# Mutating a nanobody against Cas2

The target is the bacterial CRISPR-associated protein Cas2: MALFFIDYDLRNQRSYQPLYDELARFNARRVLESVWCFERINTNAAALRNHFKRFIDHDDGLCVTQVVDWATRNANEEPH

The starting binder is this nanobody, numbered sequentially along its chain: QVQLQESGGGLVQAGGSLRLSCAASGHTSGLAAFGWFRQAPGKEREFVGAIRLFSGSLSYADSVKDRFTISRDNAKNTVYLEMNNLKPEDTAVYYCAADYDPHPDVTTTSGYYYWGQGTQVTVSS

Predicted complex (target, then binder):
């Protein structure tokens, strides 16, 4: 089980509900406004980036990181 | 999928107080805004107030400013509407709404994806 962070820049005026629904399906926890985390097995950052780009626009930003250590201050939720 | 359930409505005399609750369940992680709206018979659903969860920013309709207060209990995923000095014109069904977008137009119904079923507030003279 590996911990992944996903961070995005949503740059368009439209509903991103499909992105939020997919994050919910992953049981993602929202650490900051644009930062979520979740646990997965049998995957990597590139595969997750390719998966999640389907839910955002071509000019939106997306960064997926496998995390081995973390620290937060005033986070909405703590990574676990 | 998120479910919202309002409670705390009832009958109260003018000048009285009520505290409404909105409990969120399901995948509540990451909700970014809660709003309160109300609808009197024969009228459109109107904005009452909202809280942006990340900033703590509060917004209120002019008609309820200084009488209504929004607060939350993050541990229970519950948002409250404390209504003081109630007037007959406050009579309505009160709805809780929520959304994942941290920057929606909090004053319009289109800014919210999730809605509760409503709780009746009746203010008698």
């Amino acid at each position: 089980m590996a911990l992944f962070f996903i961070d995005y820049d949503l740059r368009n005026q439209r509903s991103y509900q499909p992105l939020y629904d997919e994050l919910a399906r992953f049981n993602a926890r929202r650490v900051l406004e644009s930062v979520w985390c979740f646990e997965r097995i049998n995957t990597n950052a590139a595969a997750l980036r390719n998966h999640f780009k389907r839910f955002i626009d071509h000019d939106d930003g997306l960064c997926v990181t496998q995390v081995v250590d973390w620290a937060t201050r005033n986070a909405n939720e703590e990574p676990h | 999928q998120v479910q919202l359930q309002e409670s705390g409505g009832g009958l109260v005399q003018a000048g009285g107080s009520l505290r409404l609750s909105c409990a969120a369940s399901g995948h509540t992680s990451g909700l970014a805004a809660f709003g309160w709206f109300r609808q009197a018979p024969g009228k459109e659903r109107e904005f009452v107030g909202a809280i942006r969860l990340f900033s703590g920013s509060l917004s209120y309709a002019d008609s309820v400013k200084d009488r209504f207060t929004i607060s939350r209990d993050n541990a229970k995923n519950t948002v409250y509407l404390e209504m003081n000095n109630l007037k007959p014109e406050d009579t309505a069904v009160y709805y809780c709404a929520a959304d994942y977008d941290p920057h929606p137009d909090v004053t319009t119904t289109s800014g919210y994806y999730y809605w509760g079923q409503g709780t009746q507030v009746t203010v008698s003279s």

All structures and binding changes here are computed predictions, not experimental observations.

## 1. Position 54

With F to E at position 54, the binder likely ranks far below the starting design. In CDR2, F54 rests against target R30, L32, E33 and N76, whereas the variant cannot be placed reliably. Glutamate probably fails to replace the ring's broad nonpolar surface and may be repelled by target E33. F54 stays.

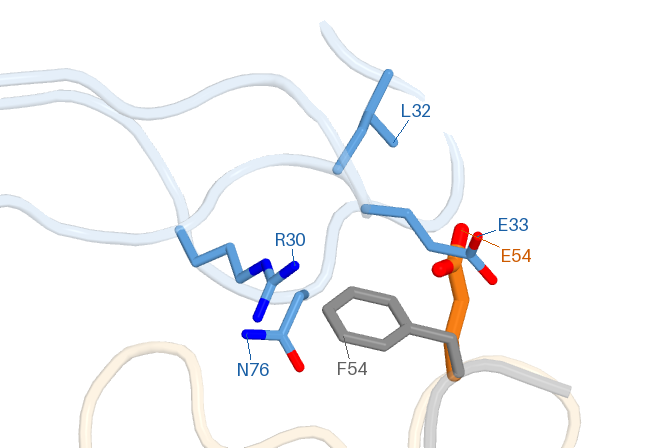
F to E at position 54, overlaid on the earlier pose near target R30, L32, E33 and N76, with old side chains gray, new ones orange and target residues blue. These views use one predicted model apiece and draw its polar contacts as dashes; the discussion ignores those that don't recur across predictions.

## 2. Positions 54 and 100

For F to Y at position 54 and Y to D at position 100, predicted binding worsens sharply. In CDR3, Y100 lies against target Y20 and W36 while its backbone hydrogen-bonds to target R30. The variant has no dependable pose. Losing that ring seems more disruptive than adding a hydroxyl at 54, but the effects are inseparable here. Both are dropped.

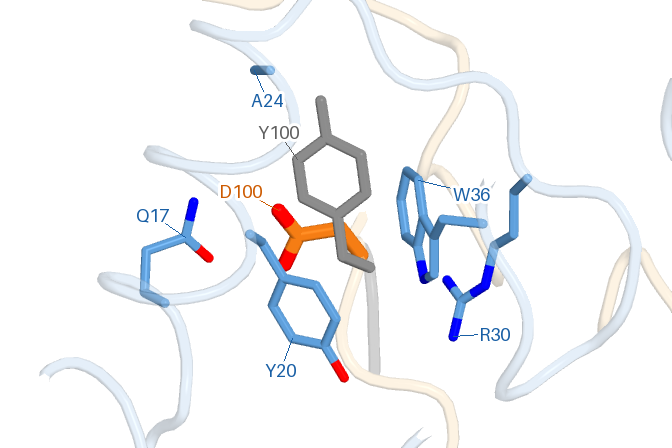
Y to D at position 100, overlaid on the earlier pose near target Y20, R30 and W36.

## 3. Position 101

The prediction for D to Q at position 101 is a gain in binding. In CDR3, D101 only grazes target Y20. Q101 hydrogen-bonds to the backbone of target R14 and Y16 and nestles against Y16 and Y20. Glutamine is longer and its amide can donate hydrogen bonds, which probably suits this loop. This becomes the best design so far.

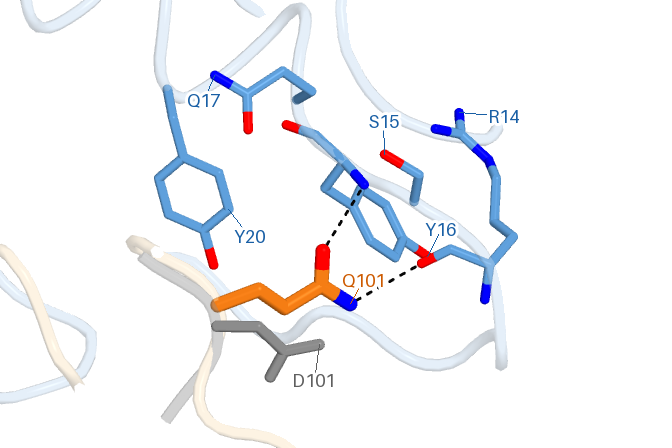
D to Q at position 101, near target R14, Y16 and Y20.

## 4. Positions 27, 100 and 102

Together, H to M at position 27, Y to E at position 100 and P to D at position 102 are expected to weaken the complex greatly. In CDR1, H27 touches target A24 and hydrogen-bonds to the A28 backbone; binder P102 skims target Y20 and R30. The variant's placement is uncertain. An acid again replaces the Y100 ring, a plausible but unisolated cause. None is kept.

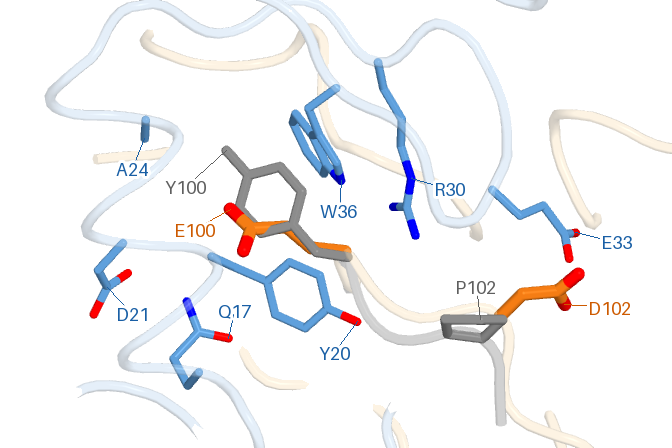
Y to E at position 100 and P to D at position 102, overlaid on the earlier pose near target Y20, R30, E33 and W36.

## 5. Positions 29, 54 and 113

With S to A at position 29, F to R at position 54 and Y to F at position 113, the binder likely ranks far below the best design so far. Alanine lacks the hydroxyl that links S29 to target E77, arginine brings positive charge near target R30, and position 113, beside target Q17, also loses a hydroxyl. No trustworthy pose emerges to separate these possibilities, and all are discarded.

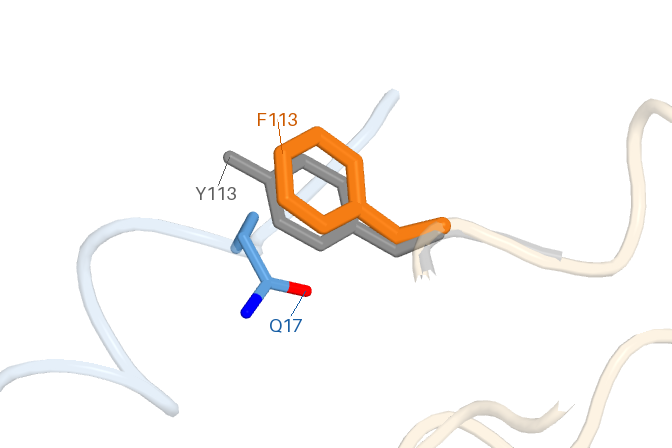
Y to F at position 113, overlaid on the earlier pose beside target Q17.

## 6. Position 31

For L to V at position 31, predicted binding worsens. Neither side chain makes lasting contact with the target. Binder P102 gains contact with target E33 and binder Y100 loses target W36, but these shifts do not clearly explain the result. Leucine may help shape CDR1, and it stays.

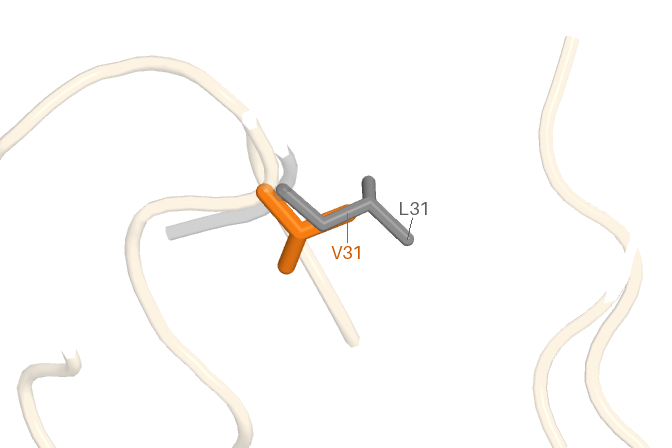
L to V at position 31, with no target residue close enough to draw.

## 7. Position 100

The prediction for Y to D at position 100, now alone, is a large loss of binding. The model cannot settle on a pose. A short, charged side chain is probably a poor substitute for a ring lying against target Y20 and W36. Y100 is retained.

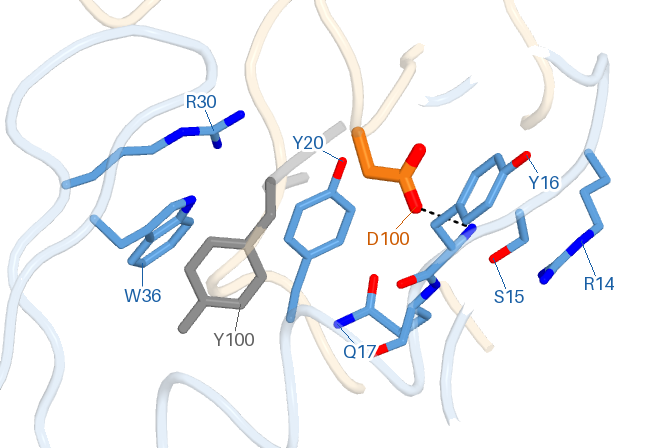
Y to D at position 100, near target Y20, R30 and W36.

## 8. Position 100

Changing Y to F at position 100 is expected to leave the complex about as strong. F100 preserves the contacts with target Y20 and W36 and the backbone bond to R30, suggesting that the hydroxyl is dispensable. Elsewhere, binder F54 gains target L32, and binder H27 loses its bond to target A28. The mutation is not adopted.

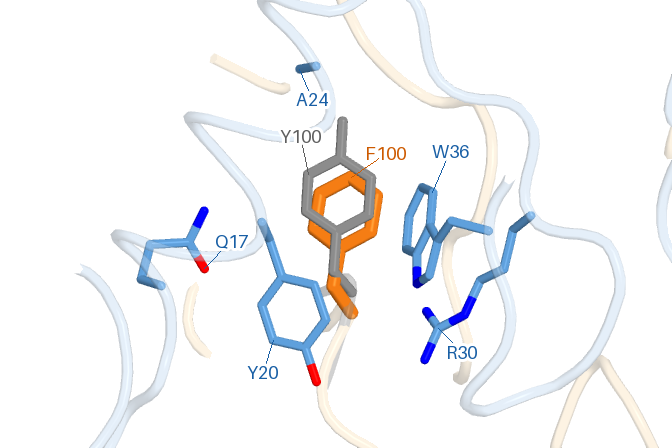
Y to F at position 100, near target Y20, R30 and W36.

## 9. Positions 58, 100 and 113

With L to I at position 58, Y to D at position 100 and Y to H at position 113, the binder likely ranks far below the best design so far. Position 58 stays off the interface, and H113 still meets target Q17. D100 keeps target Y20 and R30 and hydrogen-bonds to Q17, but loses W36, while binder Q101 loses its bonds to the target backbone. Given variant 7, aspartate is the main suspect. All are dropped.

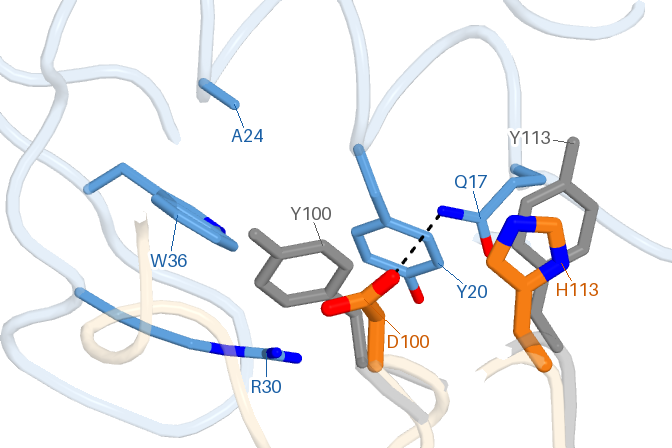
Y to D at position 100 and Y to H at position 113, near target Q17, Y20 and W36.

## 10. Positions 27 and 30

For H to Y at position 27 and G to A at position 30, predicted binding holds roughly steady. Y27 keeps the histidine's contacts and reaches target W36. Binder A30 preserves glycine's backbone bond to target R30 and adds contact with R30 and W36. Binder Y100 loses W36, so the pair may partly trade one contact for another. Neither is carried forward.

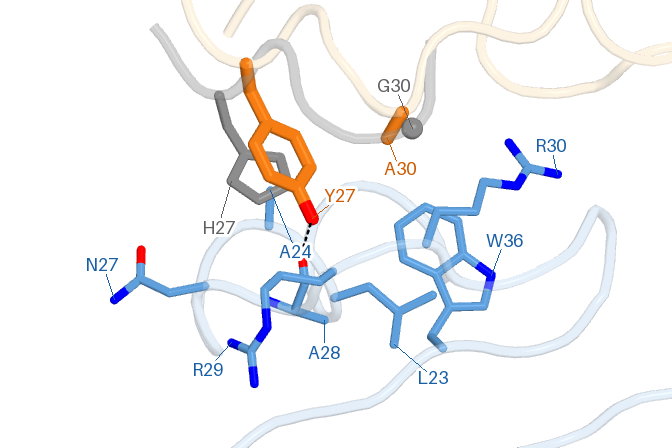
H to Y at position 27 and G to A at position 30, near target A24, A28, R30 and W36.

## 11. Positions 27, 30 and 99

The prediction for H to I at position 27, G to K at position 30 and D to T at position 99 is a loss of binding. I27 gives up target A24 and A28, and T99 loses a faint contact with target Q17. K30 hydrogen-bonds to target N76, but the pose shifts, breaking bonds from binder S29 to target E77 and binder Q101 to target Y16. Lysine may be too bulky here, though its effect is not isolated. None is kept.

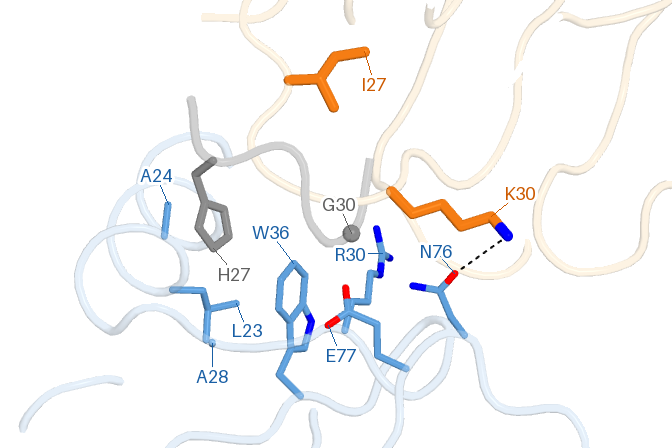
G to K at position 30 and H to I at position 27, near target A24, A28, R30 and N76.

## 12. Positions 30 and 113

Together, G to A at position 30 and Y to H at position 113 are expected to leave binding essentially unchanged. The new methyl group again meets target R30 and W36, and H113 keeps target Q17. However, binder H27 loses target A24 and A28, and binder Y100 loses W36, perhaps offsetting the gains. The pair is set aside.

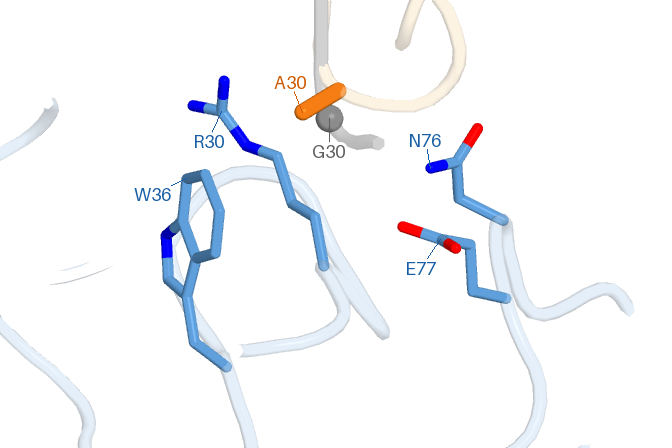
G to A at position 30, near target R30 and W36.

## 13. Positions 27, 29 and 102

With H to Y at position 27, S to N at position 29 and P to S at position 102, the binder likely ranks above the best design so far. The larger Y27 ring adds target W36, which binder Y100 relinquishes. N29 keeps serine's hydrogen bond to target E77, lies against that residue and bonds through its backbone to target N76. Unlike proline, S102 hydrogen-bonds to target E33.

Neutral hydrogen-bond donors plausibly suit both glutamates, although no single mutation can be credited. All three are carried forward.

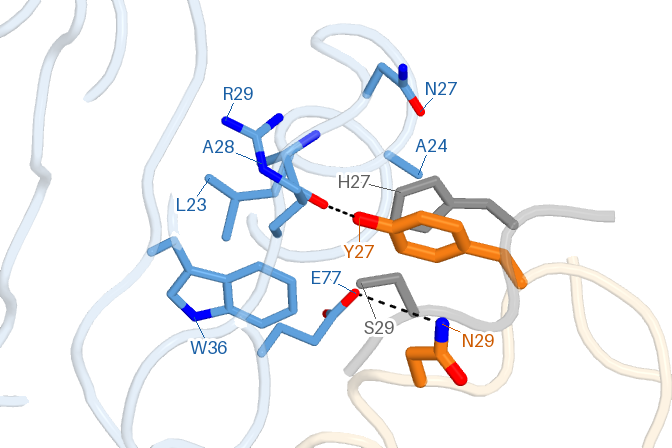
H to Y at position 27 and S to N at position 29, near target A24, A28, W36 and E77.

## 14. Positions 101 and 113

For Q to F at position 101 and Y to S at position 113, predicted binding worsens. F101 contacts target L10, Y16 and Y20 but cannot supply glutamine's hydrogen bonds. S113 trades ring contact with target Q17 for a hydrogen bond, and binder S102 loses target E33. The new contacts, including some from binder H103, apparently fail to compensate. Both are dropped.

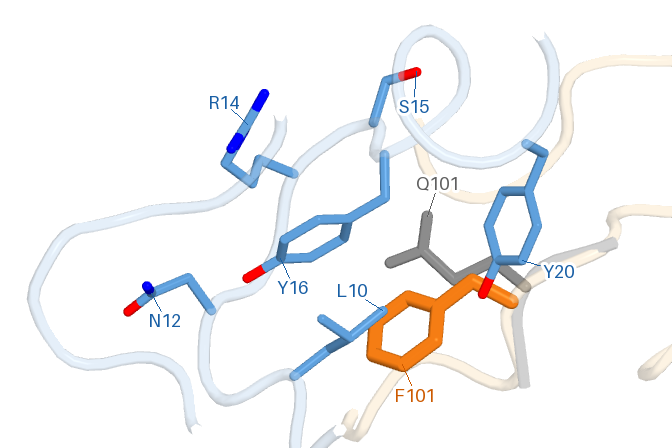
Q to F at position 101, near target L10, R14, Y16 and Y20.

## 15. Position 100

The prediction for Y to L at position 100 is a loss of binding. L100 still touches target Y20 and keeps the backbone bond to R30. Yet binder Y27 loses target A24 and A28, and binder N29 loses its hydrogen bond to target E77. Since phenylalanine is tolerated, a flat ring may help seat the whole binder. Y100 stays.

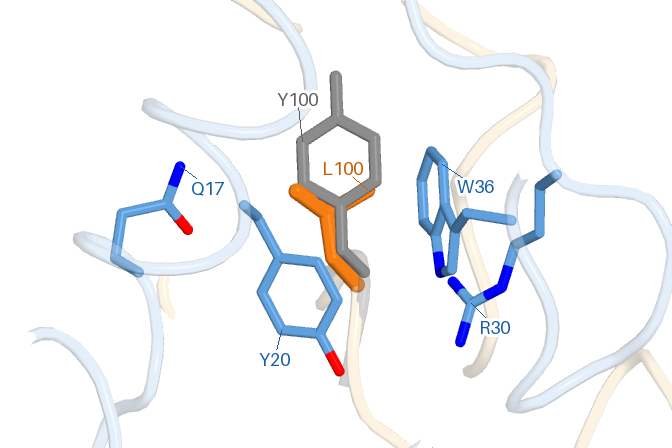
Y to L at position 100, near target Y20, R30 and W36.

## 16. Positions 29 and 31

Together, N to D at position 29 and L to Y at position 31 are expected to weaken the complex greatly. D29 loses the hydrogen bonds to target N76 and E77 and puts negative charge beside E77. Y31, like leucine, only brushes target R30. Repulsion is the likeliest explanation, though variant 6 shows that position 31 can matter too. Neither is kept.

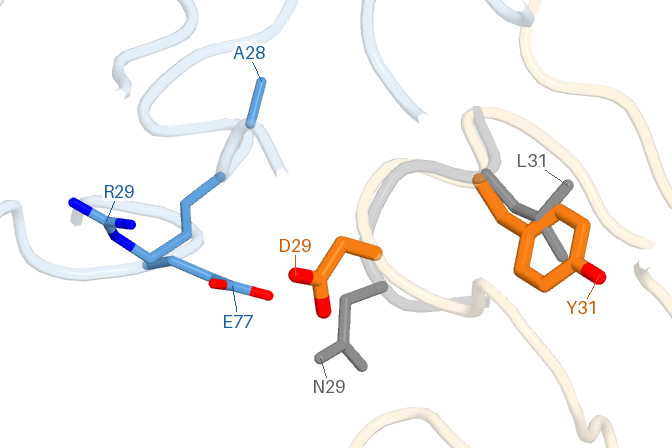
N to D at position 29 and L to Y at position 31, near target A28, R29 and E77.

## 17. Positions 30 and 113

With G to A at position 30 and Y to H at position 113, the binder likely ranks above the best design so far. Binder A30 adds contact with target R30 and W36, and H113 keeps target Q17. Unlike in variant 12, nothing is lost elsewhere, perhaps because Y27, N29 and S102 now steady the binder. The same pair can thus fare differently in a new background. Both are kept.

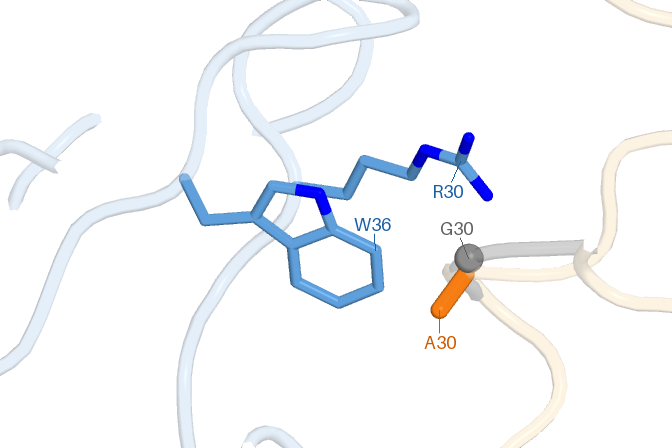
G to A at position 30, beside target R30 and W36.

## 18. Positions 27, 102 and 113

For Y to H at position 27, S to P at position 102 and H to L at position 113, predicted binding worsens sharply. H27 loses target A24, A28 and W36, and P102 touches target E33 without hydrogen-bonding to it. L113 still meets target Q17, but binder Y114 loses its bond there. The losses probably add up, and none of these mutations is retained.

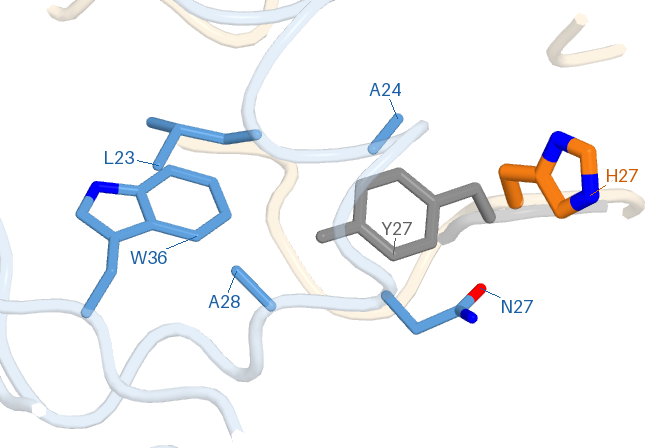
Y to H at position 27, near target A24, A28 and W36.

## What Cas2 wants from a binder

The best design overall is variant 17, with a confidently modelled interface and far better predicted binding than the start. It carries Y27, N29, A30, Q101, S102 and H113.

Its sequence is: QVQLQESGGGLVQAGGSLRLSCAASGYTNALAAFGWFRQAPGKEREFVGAIRLFSGSLSYADSVKDRFTISRDNAKNTVYLEMNNLKPEDTAVYYCAADYQSHPDVTTTSGYHYWGQGTQVTVSS

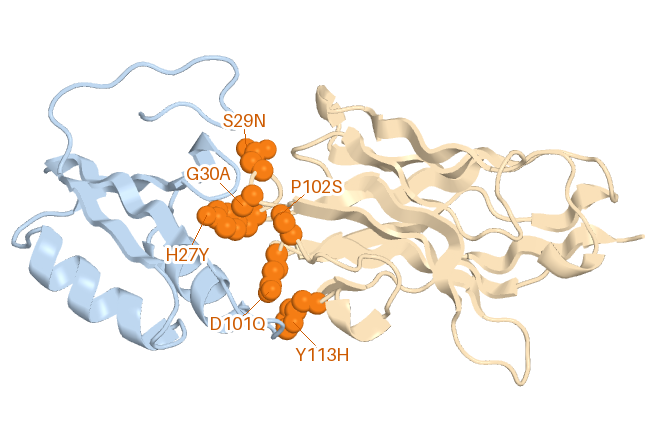
The final complex, with the target pale blue, the binder pale orange and side chains that differ from the start as orange spheres.

The predictions favor aromatic rings at three binder positions: Y27 against target A24 and W36, F54 against target R30, L32, E33 and N76, and Y or F at 100 against target Y20. Binder positions 30 and 100 hydrogen-bond through their backbones to target R30, and a small alanine at 30 also reaches W36.

Around these, the predictions favor neutral polar side chains: Q101 for the backbone of target R14 and Y16, S102 for target E33, and N29 beside target N76 and E77. Binder H113 and Y114 engage target Q17, and framework Q1 hydrogen-bonds to target D21. Only Q101 improves predicted binding as a lone mutation; the other gains come in groups.

The predictions argue against acids at binder positions 54 and 100, and probably at 29. They also discourage leucine at 100 and replacing L31, even though it has little direct contact with the target.